# Side-chain swaps in a minibinder against a peptidase S74 domain-containing protein

The target was a peptidase S74 domain-containing protein from Bacillota.

Target sequence: MQIGRKIYYELTIGDVVLTTLEKLNGINTTKEQDFAMYDALQAYSPEAIGVMQLEYGQYQSDFLTANSWKVDLETGSLIFNYPIFEQPLSIKVEQLESENTSLRSQVSQMETTISNQQSLIDELTLQLGHALLGGAL

Starting binder sequence: SPLTPEENMEKAQELIEELGITQPMDKLINDAGPSFYREALQILPAFYATFEENGGDLKKAIEVFKKESKKLFDPKLAKKIIEQFEKGDARLNQ

All structures and binding outcomes described here were predicted by computer, not measured.

## Step 1: Thr22Gln

Thr22, in the binder's second helix, only grazed target Lys23. Swapping it for glutamine raised predicted affinity, and the variant became the parent, the design on which further swaps were made. Gln22 packed against Lys23, probably because its longer side chain spanned a gap that threonine could not.

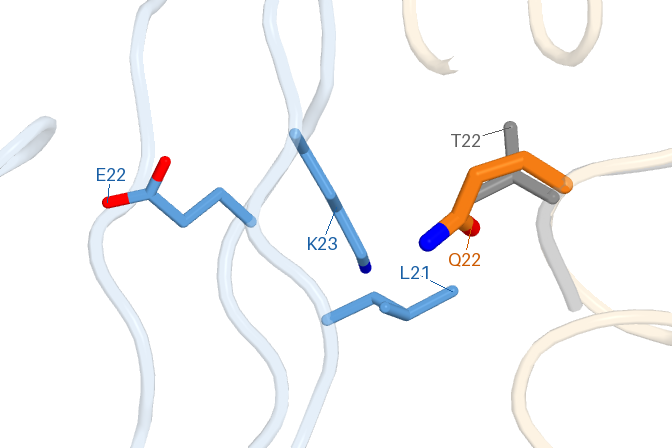
Thr22Gln, with the old side chain in gray, the new one in orange and target Leu21, Glu22 and Lys23 in blue. Only one of the repeated predictions is pictured each time, with dashes for its possible hydrogen bonds; the text counts only contacts that most of the models share.

## Step 2: Asn30Tyr + Tyr37Trp

Binder Asn30 lay against target Leu18 and Tyr38 and hydrogen-bonded to the Thr19 backbone. Binder Tyr37, in helix 3, rested on target Thr19 and Trp69 and hydrogen-bonded to Arg5 and the Thr20 backbone.

Computed binding went down sharply, and the parent was kept. The variant could not be placed reliably on the target. Both swaps added bulk where hydrogen bonds needed precise geometry, so either could have spoiled the fit.

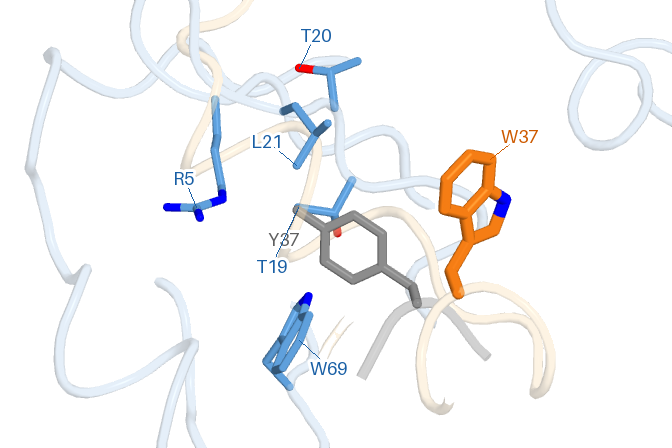
Tyr37Trp, overlaid on the parent's pose, near target Arg5, Thr19, Thr20 and Trp69.

## Step 3: Leu41Lys

Leu41, in binder helix 3, sat against target Phe63. With lysine there, predicted affinity fell steeply, and the swap was dropped. No dependable bound arrangement emerged. The likely cause was the cost of stripping water from a charged group to fit it into a hydrophobic contact.

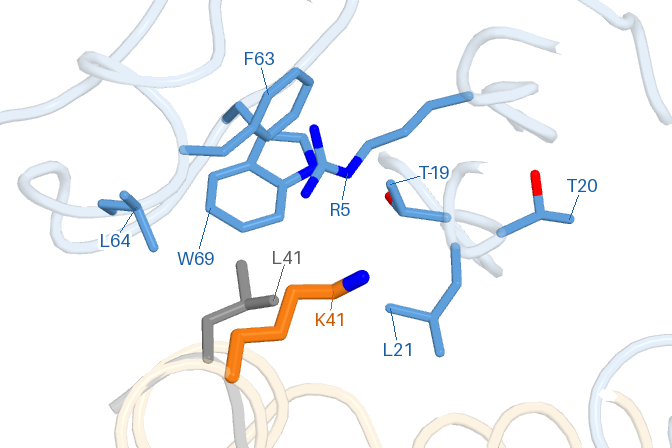
Leu41Lys, overlaid on the parent's pose, with target Arg5, Leu21, Phe63 and Leu64.

## Step 4: Glu6Gln + Gln13Lys

In binder helix 1, Glu6 hydrogen-bonded to target Ser61 and touched Leu64, while Gln13 bonded to the backbone of target Glu22. The pair of swaps sent computed binding far down and was discarded.

The modelled complex was too uncertain to show new contacts. Neutral glutamine may have been a poorer partner for the serine hydroxyl, or lysine may have suited position 13 badly.

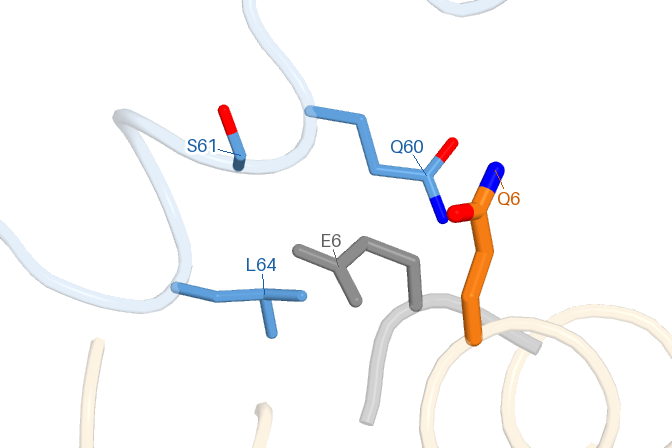
Glu6Gln beside target Gln60, Ser61 and Leu64.

## Step 5: Glu6Ala + Gln13Leu

The same binder residues, partners of target Ser61 and Glu22, were now made nonpolar. Predicted affinity fell a long way, leaving the parent in place.

Ala6 only skimmed target Gln60 and Leu64, and Leu13 brushed target Glu22, Leu24 and Tyr56. Neither kept its hydrogen bond. Since step 4 also removed Glu6, losing its carboxylate was a plausible shared cause, though neither step isolated it.

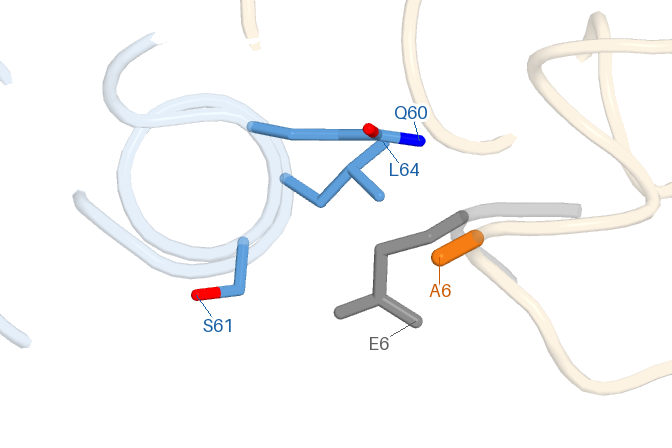
Glu6Ala with target Gln60, Ser61 and Leu64.

## Step 6: Gln23Lys + Phe36Lys

Binder Gln23 leaned on target Met37, whereas binder Phe36 had no lasting contact with the target. Lysines at both sites brought computed binding down heavily and were not retained.

Lys23 still touched Met37 and Lys36 stayed out of the interface, but binder Gln13, Asp31 and Gln42 lost hydrogen bonds to the target backbone, while Gln22 gained one. The effect may have been indirect, for example if Phe36 had supported the binder's own fold.

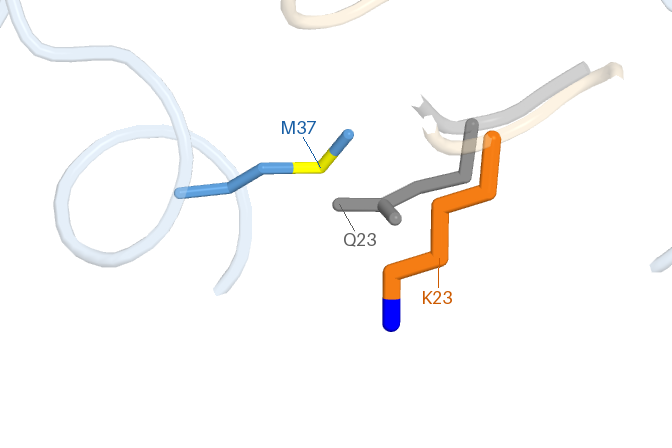
Gln23Lys next to target Met37.

## Step 7: Gln42Val

Gln42, in binder helix 3, hydrogen-bonded to the backbone of target Leu64. Valine produced a large fall in predicted affinity, so glutamine stayed. Val42 made no persistent contact with the target. Its short, branched side chain probably lacked both the reach and the hydrogen-bonding group that this site called for.

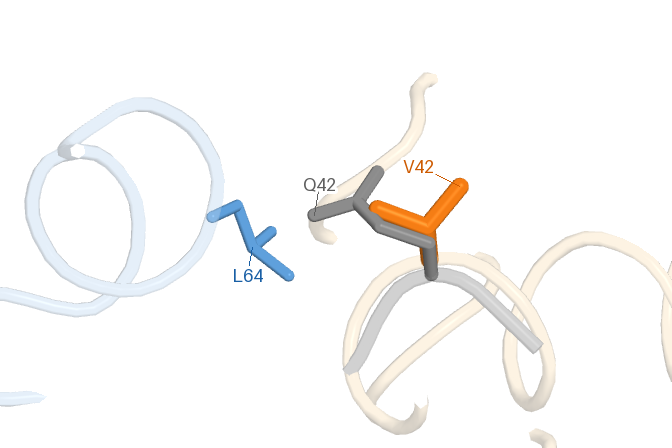
Gln42Val next to target Leu64.

## Step 8: Gln13Leu + Pro45Ala

Binder Gln13 bonded to the backbone of target Glu22, and Pro45, in binder helix 3, had no regular target contact. Computed binding went up greatly, making this variant the parent.

Leu13 lightly touched target Glu22, Leu24 and Tyr56, and Ala45 remained outside the interface. Binder Tyr37 gained packing with target Phe63, and binder Arg38 with Leu64. Binder Gln22 took over bonding to the Glu22 backbone, although Asp31 lost its backbone bonds and Met9 loosened from target Leu64.

Proline cannot donate a helical hydrogen bond, so alanine may have let helix 3 settle against the target. Leu13 may also have helped, as the swaps were not tested apart.

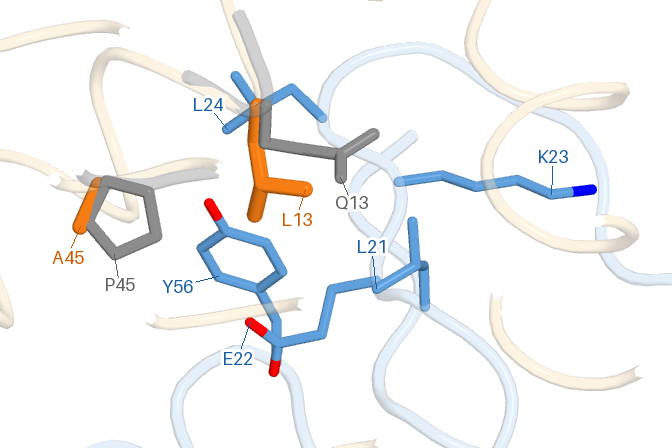
Gln13Leu + Pro45Ala, with target Glu22, Leu24 and Tyr56.

## Step 9: Leu13Gln + Tyr37Phe

Binder Leu13, in light contact with target Glu22, Leu24 and Tyr56, reverted to glutamine. Binder Tyr37, bonded to target Arg5 and the Thr20 backbone, lost its hydroxyl. Predicted affinity fell sharply, and the parent stood.

No trustworthy pose was obtained. Phenylalanine cannot make tyrosine's side-chain hydrogen bonds, which offered a likely explanation, but the reversion could have contributed.

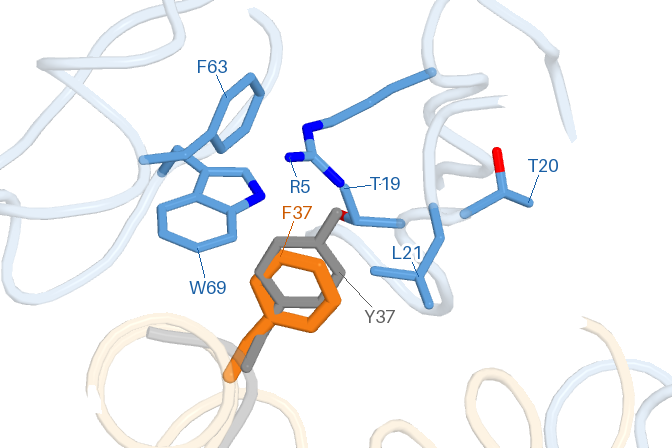
Tyr37Phe among target Arg5, Thr20, Phe63 and Trp69.

## Step 10: Asp31Pro + Leu41Lys

Binder Asp31 touched the like-charged target Asp39, and binder Leu41 lay against target Phe63 and Leu64. With both swapped, computed binding went far down, and neither change was kept.

The binder's position became uncertain, as it had with Leu41Lys alone. Any relief of charge repulsion was probably overwhelmed by that lysine, and proline may also have distorted helix 2.

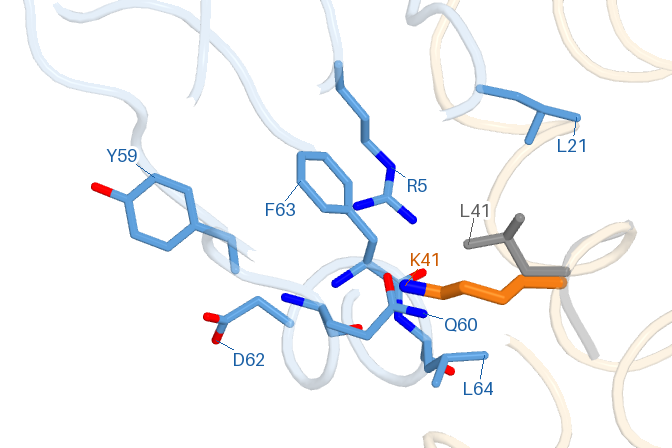
Leu41Lys, superimposed on the parent's pose, near target Tyr59, Phe63 and Leu64.

## Step 11: Glu14Phe + Arg38Trp

Binder Glu14 touched target Leu24. Binder Arg38 ran along target Leu64, Thr65 and Ala66, hydrogen-bonding to the backbone of the latter two and to Asn67. The aromatic replacements caused a steep fall in predicted affinity and were set aside.

Phe14 still met Leu24. Trp38 rested on Ala66 and Asn67 without arginine's hydrogen bonds, and binder Tyr37 lost its packing with target Leu21 and Phe63. These losses pointed toward position 38 without clearing Phe14.

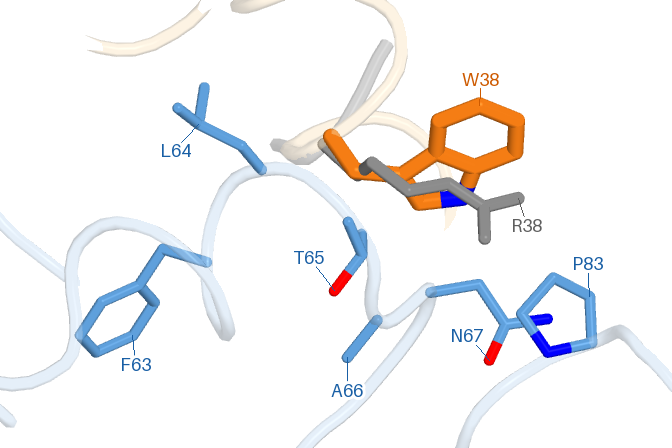
Arg38Trp alongside target Leu64, Thr65, Ala66 and Asn67.

## Step 12: Met9Ser + Asp26Val

Binder Met9 made glancing contact with target Gln60 and Leu64. Binder Asp26 nestled among target Thr20, Leu21 and Tyr38, hydrogen-bonding to Tyr38 and the Leu21 backbone. Computed binding went down by a wide margin, so the parent remained.

The complex could not be modelled with confidence. Valine's inability to replace the aspartate's hydrogen bonds seemed the likelier cause, though serine also removed hydrophobic surface.

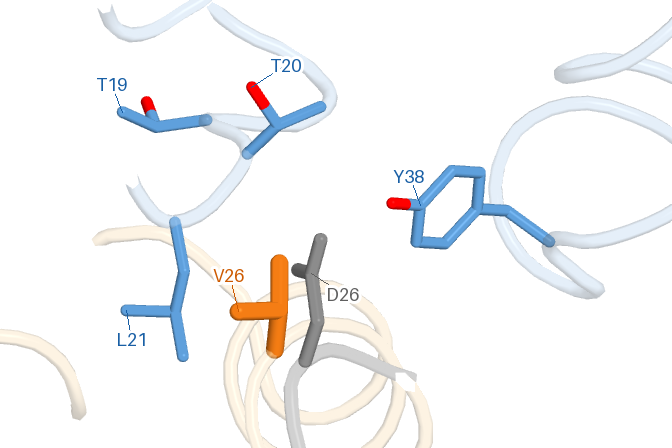
Asp26Val, overlaid on the parent's pose, with target Thr20, Leu21 and Tyr38.

## Step 13: Met9Leu + Gln42Trp

Both binder residues bordered target Leu64: Met9 grazed it and Gln42 bonded to its backbone. Predicted affinity rose, and this variant took over as the parent.

Leu9 and Trp42 both packed against Leu64, and Trp42 preserved the backbone bond. Binder Glu10 gained a hydrogen bond to target Tyr56, while binder Gln22 lost its bond to target Glu22. Unlike valine in step 7, tryptophan offers both an NH donor and a broad nonpolar face. Better coverage of Leu64 probably explained the gain, though neither swap could be credited alone.

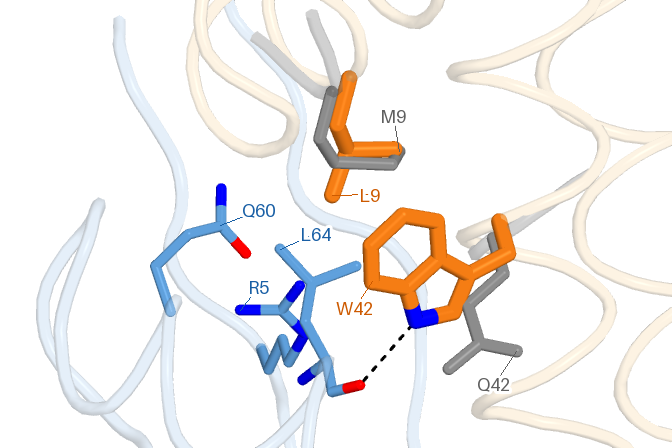
Met9Leu + Gln42Trp with target Arg5, Gln60 and Leu64.

## Step 14: Tyr37Trp

Binder Tyr37 contacted target Thr19, Leu21 and Trp69 and bonded to Arg5 and the Thr20 backbone. On its own, the tryptophan swap drove computed binding far down and was rejected.

Trp37 spread over target Val16, Val17, Leu18, Thr19 and Trp69 but formed neither hydrogen bond, and binder Leu41 lost its packing with target Leu64. The larger ring apparently could not make up for tyrosine's well-placed hydroxyl.

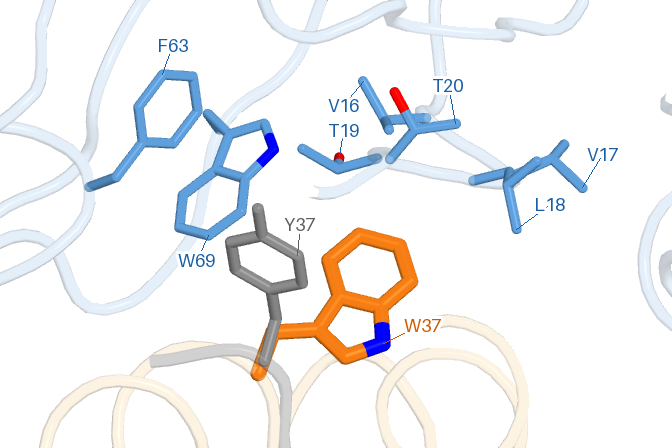
Tyr37Trp near target Val16, Val17, Leu18, Thr19 and Trp69.

## Step 15: Met25Val + Tyr37Ser

Binder Met25 only brushed target Leu21, while binder Tyr37 held its ring contacts and its bonds to target Arg5 and Thr20. A large fall in predicted affinity followed the swaps, and the parent was unchanged.

Val25 brushed Leu21 much as before, but Ser37 retained only the contact with target Trp69. Serine's hydroxyl probably sat too close to the binder's backbone to reach tyrosine's partners.

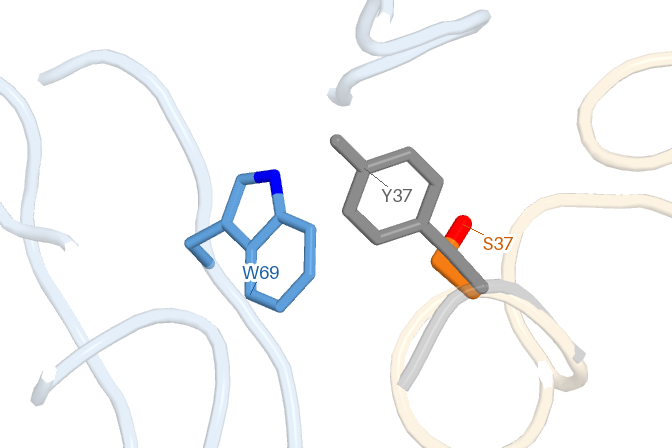
Tyr37Ser beside target Trp69, with the parent overlaid on the variant's pose.

## Step 16: Tyr37Thr

Binder Tyr37, which linked target Arg5, Thr19, Thr20, Leu21 and Trp69, was next swapped for threonine. Computed binding went down, and tyrosine was retained.

Thr37 touched only Trp69, again suggesting that a hydroxyl needed the ring to position it. The loss was milder than in step 15, but that variant also carried Met25Val, so threonine and serine could not be compared directly.

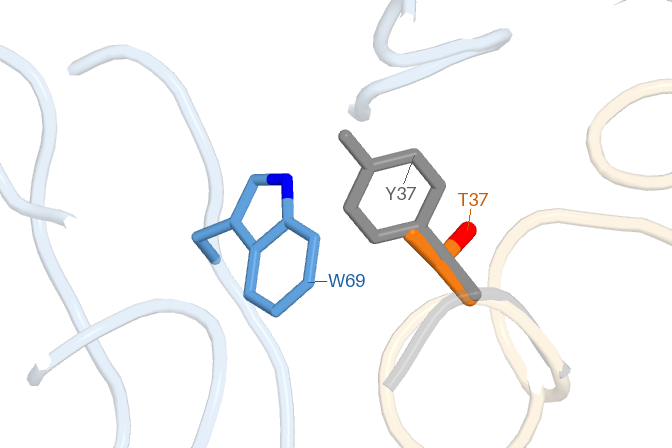
Tyr37Thr beside target Trp69, with the parent superimposed on the variant's pose.

## Step 17: Glu17Lys + Arg38Lys

Binder Glu17 lay against target Lys23 and Leu24 and bonded to the backbone of Leu24 and Asn25. Binder Arg38 bonded to the backbone of target Thr65 and Ala66. Predicted affinity fell with the lysines, which were not carried forward.

Lys17 touched Leu24 and Asn25 without hydrogen bonds, and Lys38 kept the bond to Ala66 but not to Thr65. Either loss could have mattered: lysine cannot accept hydrogen bonds as glutamate does, or donate them over as wide a span as arginine.

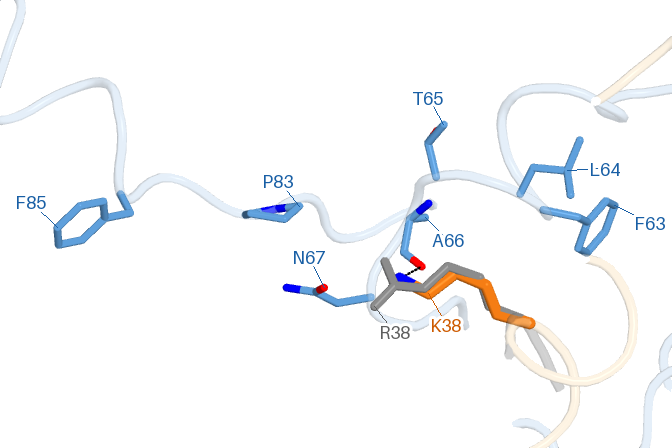
Arg38Lys alongside target Leu64, Thr65 and Ala66.

## Step 18: Glu10Asp + Leu41Lys

Binder Glu10 hydrogen-bonded to target Tyr56, and binder Leu41 rested on target Phe63 and Leu64. Computed binding went down severely, and the parent was kept.

As with every variant carrying Lys41, no reliable pose was found. Charge in that hydrophobic contact was probably enough to explain the result, leaving the effect of the shorter Asp10 unknown.

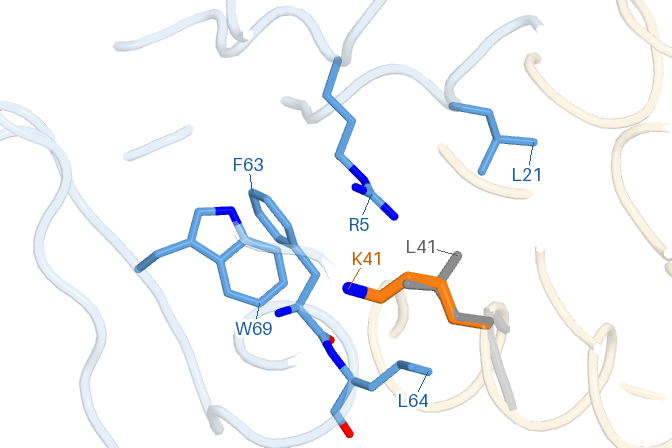
Leu41Lys, placed on the parent's pose, with target Leu21, Phe63, Leu64 and Trp69.

## The final design and what the target favors

The best design was the variant from step 13. It carried Met9Leu + Gln13Leu + Thr22Gln + Gln42Trp + Pro45Ala, had a confidently modelled interface, and stood far above the start in predicted affinity.

Final binder sequence: SPLTPEENLEKALELIEELGIQQPMDKLINDAGPSFYREALWILAAFYATFEENGGDLKKAIEVFKKESKKLFDPKLAKKIIEQFEKGDARLNQ

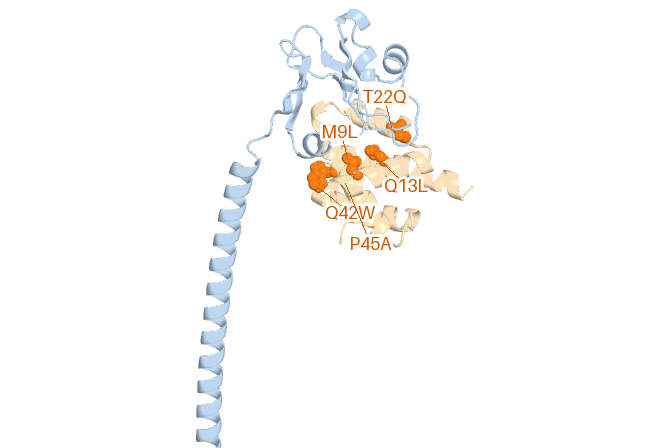
The final complex, with the target in pale blue, the binder in pale orange and the side chains that differ from the start as orange spheres.

The predictions favored nonpolar cover for target Phe63 and Leu64, supplied by binder Leu41 together with Leu9 and Trp42. At position 42, they preferred a side chain long enough to hydrogen-bond to the target backbone. At position 37 they favored tyrosine, whose ring packed against target Thr19, Leu21 and Trp69 while the residue also bonded to Arg5 and Thr20.

Around these contacts, the favored designs kept polar side chains matched to the target's exposed backbone: binder Glu17, Asp26, Asn30 and Arg38. They also kept Glu6 opposite target Ser61. Evidence for these came only from paired swaps, as did the support for Leu13 and the helix-friendly Ala45. Glutamine at position 22, reaching target Lys23, raised predicted affinity on its own.

The predictions argued against lysine at binder position 41, a short nonpolar residue at 42, and larger or smaller substitutes for Tyr37. Overall, they favored adding packing at the edges of the interface while preserving the hydrogen bonds of its anchoring residues.